# Mutating an antibody Fv against a CEACAM21-like protein

The target is carcinoembryonic antigen-related cell adhesion molecule 21-like, from Phyllostomus.

Target sequence: MKHSGIYTVLVQLQGCQKMIACGQLTVYPLMRAPTLLASNTTVTENKDAVVLTCYTNSHDIQWFFKGRSLMLTERMELSRDRRNLTIYPVLREDSGDYQCKAFNPMCSAISASLALDVKFE

Starting Fv, with VH and VL each numbered sequentially: VH: QVKLQQSGAEFVKAGASVKLSCKTSGYTFTSGYIHWVKQSPGQGLEWIGEIGILYDYTNYNQKFKGKATLTVDKSSSTAYMHLNSLTSEDSAVYYCTSRGEDSDSWGQGTTVTVSS VL: DIELTQSPLSLPVSLGDQASISCTSSQSLDLGNGNNSLHWYLQKPGQSPKLLIYTVSNLASGVPDRFSGSGSGTDFTLKISRVEAADLGIYFCSQTRLGRETFGGGTKLEIK

Computed backbone of the complex, before any changes:
């Protein structure tokens, strides 16, 4: 916060845009990969709920399922800050790998995959 | 605090198109999404859709697919909504809003008046 | 889509009265974990809507504690313990299941 002013800056990080500016400098922290955790990674179809939580200092989060941007179903809810994904009831098609990706204006970082295993009869 | 400044009132003929703007003051202070809401005469509210500021994401109310197109210019931090094929039913106040967990920021609204 | 029905449509009050506004959903808003994605907004005359209550009962930042929310499933209530002039306007409930928002038709709180 003390470092605002008129600067010329080149920033180049993995997953980050290069920025060259003559003007007001806004300093962003380095992006760490978010940590994605589940309330339980093995759950029972039609019985259990699961909450996936994306831990990050970033304000912007994108969710992925099986490597694609997550499409919300009628059984899914994101918290208002999008850090919590709730699935209830879980179905067998919810099994698979989940990730969250955190952003700031300069760069992004993606979490390790979290495997959800939905058991069924 | 996110501040949202919307473009001025629009007076257009039926059949025309209009592009509304919503300039944000920074990225960081609620969420990275801009929502658009229509308020019809008689005070009804309808959610139109949402757009991600920093990445390629849109989510539309099915009623407004084909009517509204949401875009963002990341370099100016400005969200846009394009409304096509205007009819009198499109006359309304249109809001942009940025939503956090326990607070919202709303633009002042843009009035669109469609004449025959 | 999930429809929200508000009652009453108009609520005339005297300052200092208690007020109660109902919102009924066409489908349950319970996510199976006790969380319900129902929110309340106030639109004062000439202003944009402002969040009052999120997730049934949580006061938004800066909202006084004379406002409260309750309910679950399909039936929800907003209460104002002592109405002040600043509380006049139109109240909307909204729901956000599946990341898709719908609003109730509004309740106008006005002086009788």
């Amino acid at each position: 916060m003390k470092h605002s002013g008129i600067y010329t800056v080149l920033v180049q990080l993995q997953g980050c845009q290069k920025m060259i500016a003559c003007g007001q400098l806004t300093v962003y922290p380095l992006m760490r990969a978010p940590t994605l955790l589940a309330s339980n990674t093995t759950v029972t179809e039609n019985k259990d709920a699961v909450v996936l939580t994306c831990y990050t200092n970033s304000h912007d989060i994108q969710w992925f399922f099986k490597g694609r941007s997550l499409m919300l179903t009628e059984r899914m809810e994101l918290s208002r800050d999008r850090r919590n994904l709730t699935i209830y009831p879980v179905l067998r098609e919810d099994s698979g790998d989940y990730q969250c990706k955190a952003f700031n204006p300069m760069c992004s970082a993606i979490s390790a995959s979290l495997a959800l295993d939905v058991k069924f009869e | 605090q996110v501040k949202l400044q919307q473009s001025g009132a629009e007076f257009v003929k039926a059949g025309a198109s209009v592009k509304l703007s919503c300039k944000t003051s920074g990225y960081t202070f609620t969420s990275g999404y801009i929502h658009w809401v229509k308020q019809s005469p008689g005070q009804g509210l309808e959610w139109i859709g949402e757009i991600g500021i920093l990445y390629d994401y849109t989510n539309y109310n099915q009623k407004f697919k084909g009517k509204a197109t949401l875009t963002v210019d990341k370099s100016s931090s400005t969200a846009y909504m394009h409304l096509n094929s205007l009819t009198s039913e499109d006359s309304a106040v249109y809001y942009c809003t940025s939503r956090g967990e326990d607070s919202d920021s709303w633009g002042q609204g843009t009035t669109v008046t469609v004449s025959s | 889509d999930i429809e929200l029905t508000q009652s009453p449509l108009s609520l005339p009050v005297s300052l200092g009265d208690q007020a109660s506004i109902s919102c009924t959903s066409s489908q349950s808003l319970d996510l199976g974990n006790g969380n319900n994605s129902l929110h309340w907004y106030l639109q004062k005359p000439g202003q944009s809507p402002k969040l009052l209550i999120y997730t049934v009962s949580n006061l938004a930042s800066g909202v006084p504690d004379r406002f409260s929310g309750s309910g679950s499933g399909t039936d929800f209530t907003l209460k104002i313990s002592r109405v002040e002039a600043a509380d006049l306007g139109i109240y909307f409930c909204s729901q956000t299941r599946l990341g898709r928002e719908t609003f109730g038709g509004g309740t106008k709180l006005e002086i009788k």

All structures and outcomes here are computed predictions, and none is an experimental measurement.

## VL Ser37 to Glu

Mutating VL Ser37 to Glu is predicted to diminish binding sharply. The CDR-L1 serine only grazes target Glu77, and the mutant cannot be placed reliably on the target. A longer, acidic side chain probably brings both crowding and charge repulsion.

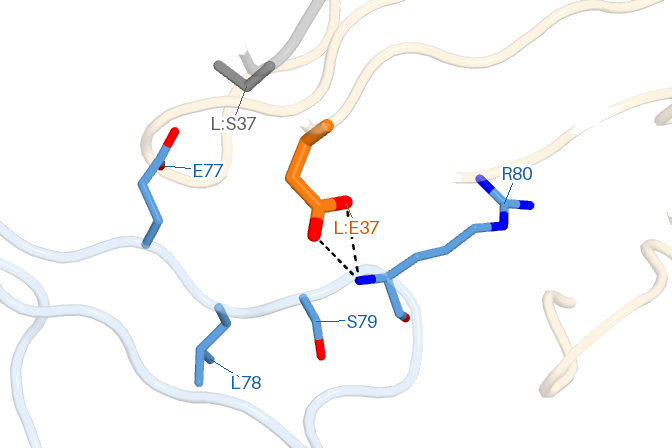
VL Ser37 to Glu near target Glu77 and Arg80, with the old side chain gray, the new one orange and target residues blue. Here and below, any dashes link polar atoms that lie close in one sampled model; only those that persist from model to model count as bonds in the text.

## VH Ser31 to Arg

With VH Ser31 changed to Arg, predicted affinity decreases. This CDR-H1 serine brushes target His59 and Asp60. Arginine could in principle pair with the aspartate, but the mutant's binding mode is uncertain, leaving no contacts to explain the loss.

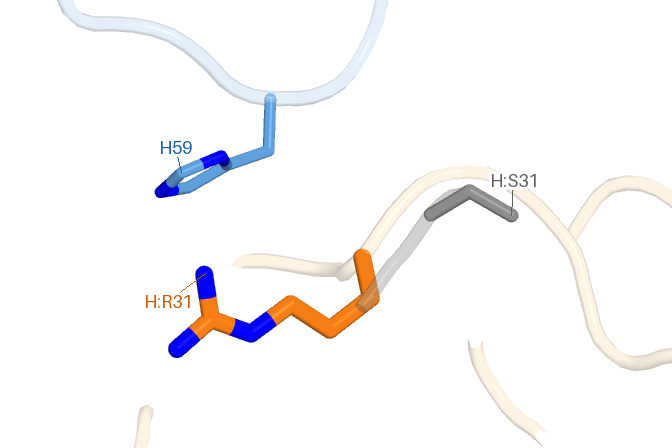
VH Ser31 to Arg, with target His59.

## VH Glu101 to Ile

The VH Glu101 to Ile mutant is expected to be a weaker binder. In CDR-H3, the glutamate lies against target Asp81 despite their like charges and hydrogen-bonds to the backbone of Arg80 and Asp81. Isoleucine yields no dependable pose, so those polar contacts may be worth more than the repulsion costs.

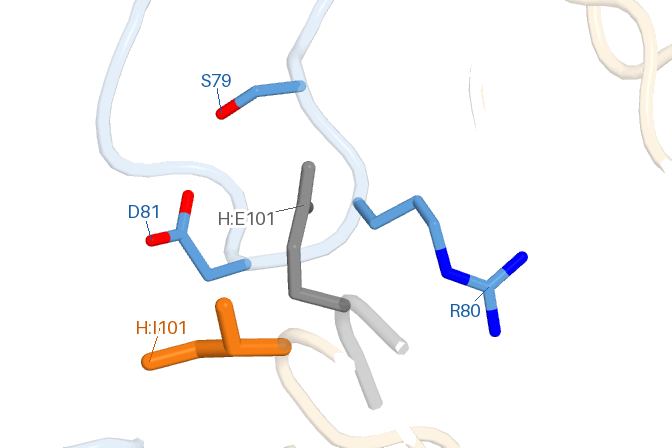
VH Glu101 to Ile, with target Ser79, Arg80 and Asp81.

## VL Ser37 to His

VL Ser37 to His is inferior by the score. The serine's light touch on target Glu77 again gives way to an unresolved complex. Histidine is not acidic, which suggests that size matters here as well as charge.

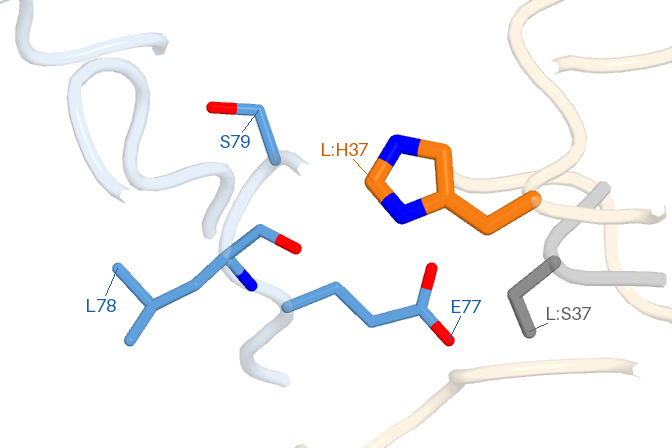
VL Ser37 to His, with target Glu77, Leu78 and Ser79.

## VL Leu31 to Phe

Replacing VL Leu31 with Phe leaves predicted affinity essentially unchanged. The CDR-L1 leucine rests on target Glu77, while the ring also reaches Arg75, Met76 and Thr86. VL Ser37 gains a hydrogen bond to Glu77 and VL His39 meets target Arg80, but VL Arg97 loses its bond to the target's Glu74 backbone. These changes may cancel, and the parent keeps leucine.

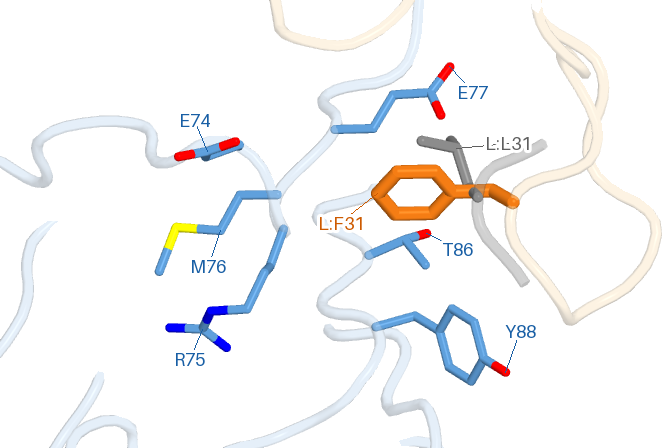
VL Leu31 to Phe, with target residues including Arg75, Met76, Glu77 and Thr86.

## VH Ser31 to Ile

VH Ser31 to Ile is expected to make little difference to affinity. Serine skims target His59 and Asp60, and isoleucine skims only Asp60. Unlike arginine it is tolerated, but it finds nothing substantial to bury against, and serine stays.

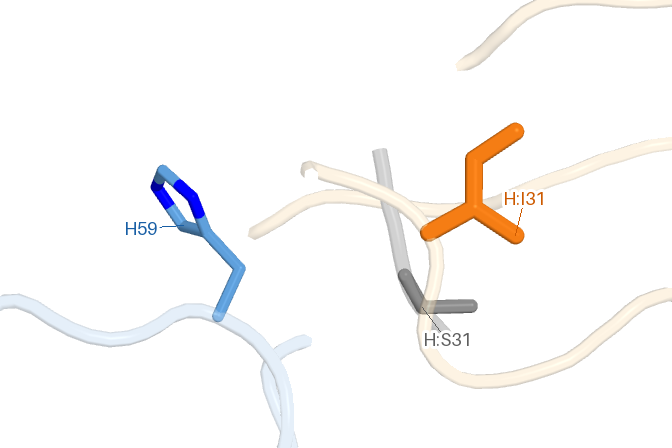
VH Ser31 to Ile, with target His59.

## VH Tyr55 to Ile

Changing VH Tyr55 to Ile is predicted to boost binding. The CDR-H2 tyrosine hydrogen-bonds to the backbone of target Ile61 and leans on Gln62 and Phe103. Isoleucine gives up that bond but nestles against Asp60, Ile61, Gln62 and Phe103, while VL His39 picks up target Arg80. A compact, branched hydrophobe seems to fit these strands better than the ring, and this mutant becomes the parent.

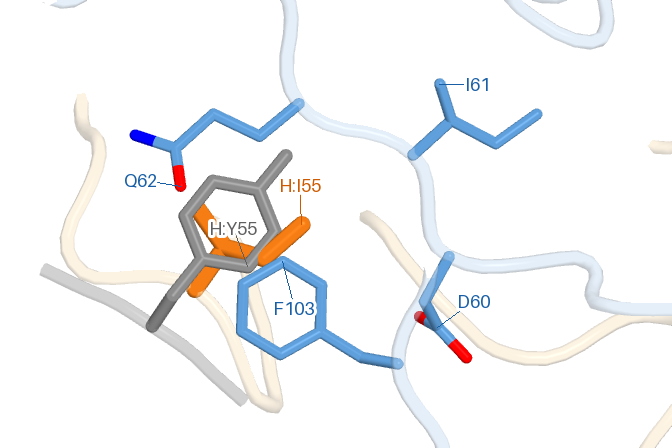
VH Tyr55 to Ile, with target Asp60, Ile61, Gln62 and Phe103.

## VH Glu101 to Ile, with VH Ile55 present

On this parent, VH Glu101 to Ile is expected to reduce affinity greatly. The glutamate still lies against target Asp81, though its hydrogen bonds are not evident here, and isoleucine again leaves the docking uncertain. Those bonds therefore cannot be the whole explanation; a greasy side chain may simply suit this charged loop poorly.

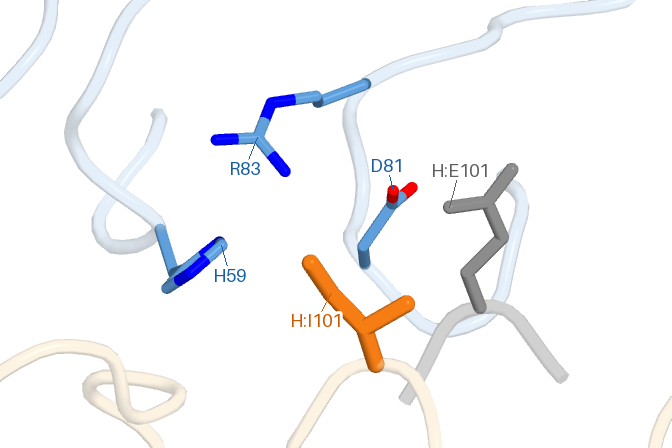
VH Glu101 to Ile, with target His59, Asp81 and Arg83.

## VH Tyr33 to Gln, VH Leu54 to Thr and VH Gly100 to Ala

Combining VH Tyr33 to Gln, Leu54 to Thr and Gly100 to Ala gives a mutant expected to bind more weakly. Gln33 keeps the tyrosine's contact with target Arg82 but lacks its hydrogen bond to the Ile61 backbone. Thr54 hydrogen-bonds to target Asp60 and retains Pro105, surrendering the leucine's hold on Phe103 and Asn104.

Ala100 bonds through its backbone to target Arg80, which the glycine only brushes. However, Arg80 loses its salt bridge with VH Asp104 and its packing with VL Tyr54. The decline cannot be assigned to any one mutation.

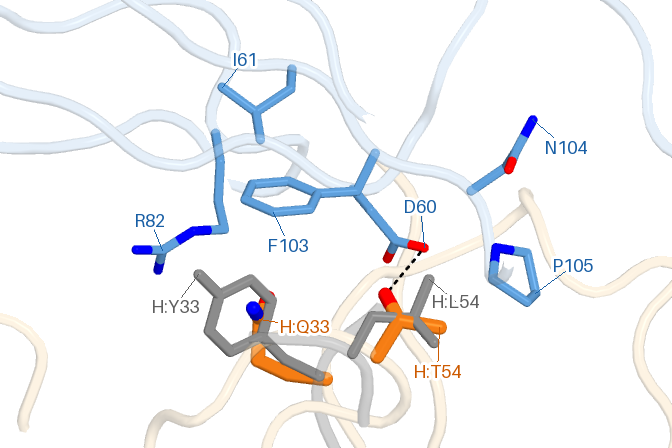
VH Leu54 to Thr and Tyr33 to Gln, with target Asp60, Ile61, Arg82, Phe103, Asn104 and Pro105.

## VH Ser31 to Ala, VH Tyr33 to Ser and VL Arg97 to Leu

When VH Ser31 to Ala, VH Tyr33 to Ser and VL Arg97 to Leu are made together, predicted affinity decreases steeply. In the parent, Ser31 is peripheral, Tyr33 engages target Ile61 and Arg82, and Arg97 hydrogen-bonds to target Glu74 and Glu77. No trustworthy pose emerges. Stripping side chains that anchor both VH and VL is a plausible cause, though their effects cannot be separated.

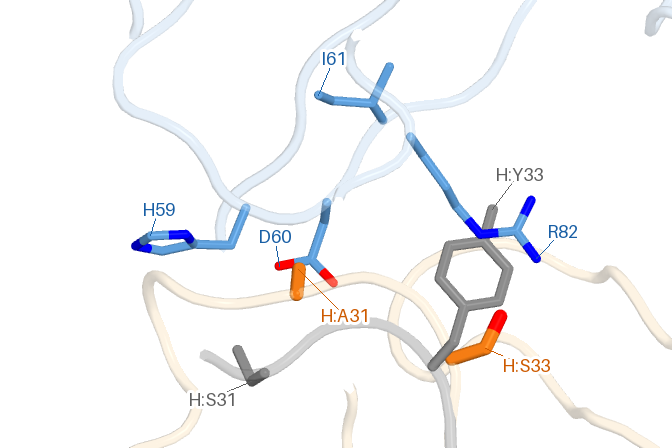
VH Ser31 to Ala and Tyr33 to Ser, overlaid on the parent's pose, with target His59, Asp60, Ile61 and Arg82.

## VL Arg97 to Pro

VL Arg97 to Pro is predicted to diminish binding. The CDR-L3 arginine bonds to the backbone of target Glu74 and, through its own backbone, to Glu77. Proline, which has no hydrogen-bond donor, merely grazes Glu77. The Fv shifts and VH Leu54 lifts off target Asp60, suggesting that Arg97 helps set the overall orientation.

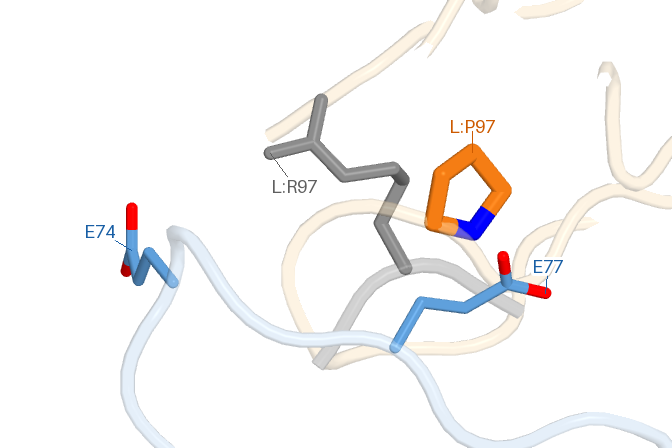
VL Arg97 to Pro, with target Glu74 and Glu77.

## VH Glu101 to Asp

Shortening VH Glu101 to Asp is expected to reduce affinity. Both acids lie against target Asp81 with like charges close together, so the contacts do not explain the difference. Taken with the isoleucine mutants, this hints that both the length and the polarity of glutamate matter.

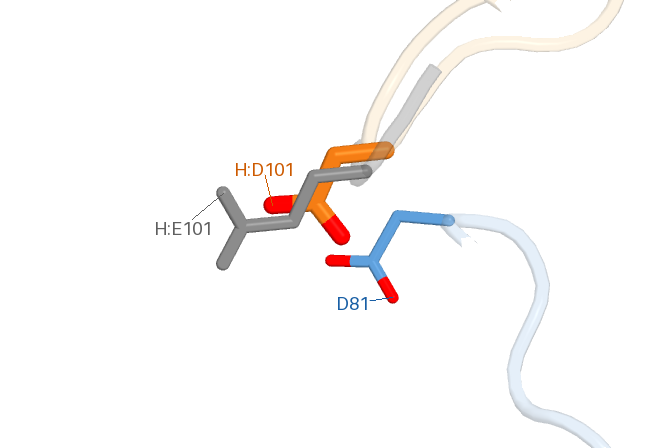
VH Glu101 to Asp, with target Asp81.

## VH Leu54 to Asn

The VH Leu54 to Asn mutant is expected to be a stronger binder. The CDR-H2 leucine covers target Asp60, Phe103, Asn104 and Pro105. Asparagine releases Phe103, keeps Asn104 and Pro105, and hydrogen-bonds to Asp60. Elsewhere, VL Leu31 moves from target Glu77 to Arg75, and VH Arg99 stops packing against target Arg80.

Giving the Asp60 carboxylate a polar partner probably helps. Threonine also bonds to it, but in a triple mutant that obscures its effect. Asn54 is carried forward.

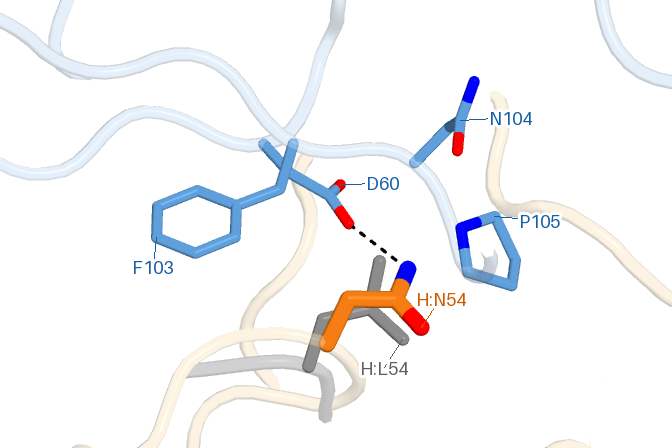
VH Leu54 to Asn, with target Asp60, Phe103, Asn104 and Pro105.

## VL Gly99 to Leu

VL Gly99 to Leu is expected to enhance affinity. The CDR-L3 glycine scarcely reaches target Leu72, whereas leucine packs against both Leu72 and Arg82. Filling this space with nonpolar surface apparently outweighs the lost contact between VH Tyr27 and target Tyr28. Leu99 joins the parent.

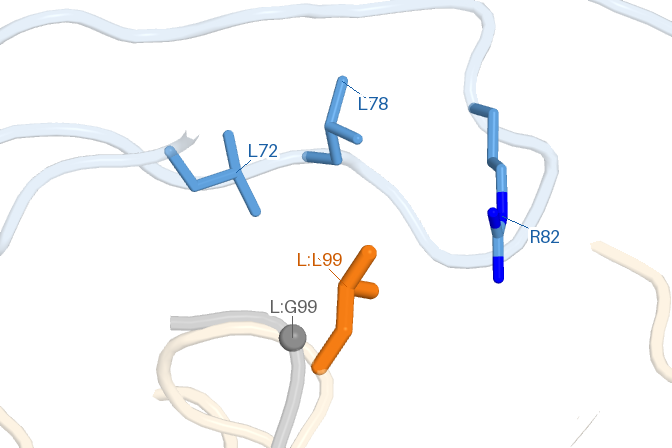
VL Gly99 to Leu, with target Leu72, Leu78 and Arg82.

## VH Phe29 to Ser, VH Ile53 to Arg and VL Asn35 to Arg

With VH Phe29 to Ser, VH Ile53 to Arg and VL Asn35 to Arg combined, predicted affinity increases. Neither Ile53 in CDR-H2 nor Asn35 in CDR-L1 has a steady target contact, but their replacements form salt bridges, Arg53 with target Asp60 and Arg35 with target Glu77. Ser29 largely gives up the phenylalanine's packing on target His59, while VH Thr28 gains a backbone hydrogen bond to His59 and VH Ser31 settles against target Asp81.

In exchange, VH Gly32 loses its hydrogen bond to target Asp60, VL Arg97 its bond to the target's Met76 backbone, and VH Asp104 its salt bridge with target Arg80. Charge complementarity is an attractive explanation, but no mutation is tested alone. All three are kept.

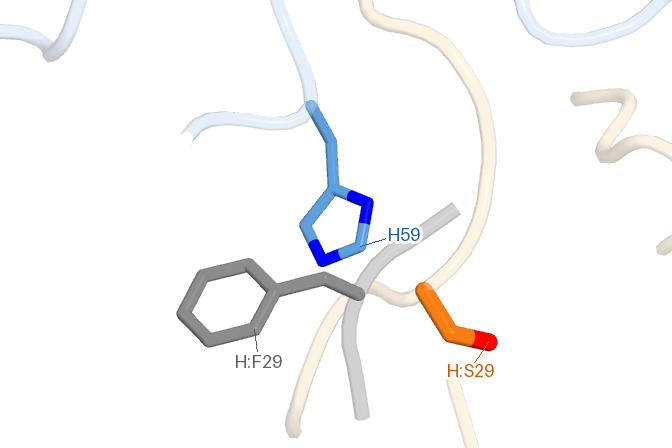
VH Phe29 to Ser, with target His59.

## VL Asn36 to Arg

VL Asn36 to Arg is about level with the parent by the score. The CDR-L1 asparagine makes no lasting target contact, and arginine only brushes target Glu77, which VL Arg35 already engages. VH Asp104 regains its salt bridge with target Arg80, while VL Leu31 slips off target Met76. The extra charge seems to lack a partner, and the parent is retained.

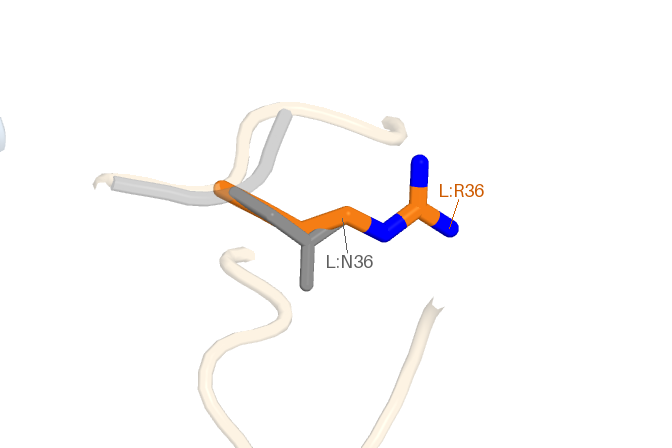
VL Asn36 to Arg, with no target residue near enough to be drawn.

## The resulting Fv and what the target favors

The best design carries VH Ser29, Arg53, Asn54 and Ile55 with VL Arg35 and Leu99. Its interface is modelled with confidence, and it is predicted to bind far better than the starting Fv.

Final sequence: VH: QVKLQQSGAEFVKAGASVKLSCKTSGYTSTSGYIHWVKQSPGQGLEWIGEIGRNIDYTNYNQKFKGKATLTVDKSSSTAYMHLNSLTSEDSAVYYCTSRGEDSDSWGQGTTVTVSS VL: DIELTQSPLSLPVSLGDQASISCTSSQSLDLGNGRNSLHWYLQKPGQSPKLLIYTVSNLASGVPDRFSGSGSGTDFTLKISRVEAADLGIYFCSQTRLLRETFGGGTKLEIK

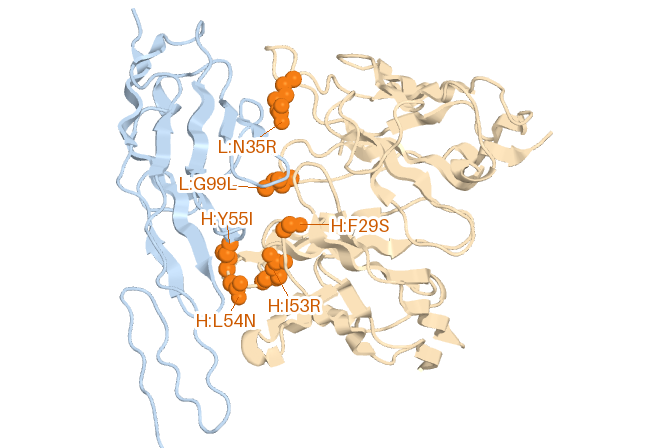
The whole final complex, with the target pale blue, the Fv pale orange and side chains that differ from the start as orange spheres.

The predictions favor compact hydrophobes at VH 55, against target Ile61 and Phe103, and at VL 99, against target Leu72 and Arg82. For the target's acids they favor a hydrogen-bond donor at VH 54 beside Asp60 and, on the evidence of a combined mutant, arginines at VH 53 and VL 35 reaching Asp60 and Glu77.

They also favor keeping VH Glu101 against the target's Arg80–Asp81 loop, VL Arg97 on the target's Glu74 backbone and, less certainly, VH Tyr33 between target Ile61 and Arg82. VH Glu50 pairs with Arg82 in both the starting and final models, though it is never varied.

The models argue against bulk or negative charge at VL 37, arginine at VH 31, proline at VL 97, and a hydrophobe or shorter acid at VH 101. Extra contact area or positive charge does not by itself raise predicted affinity; each side chain seems to need a suitable partner within reach.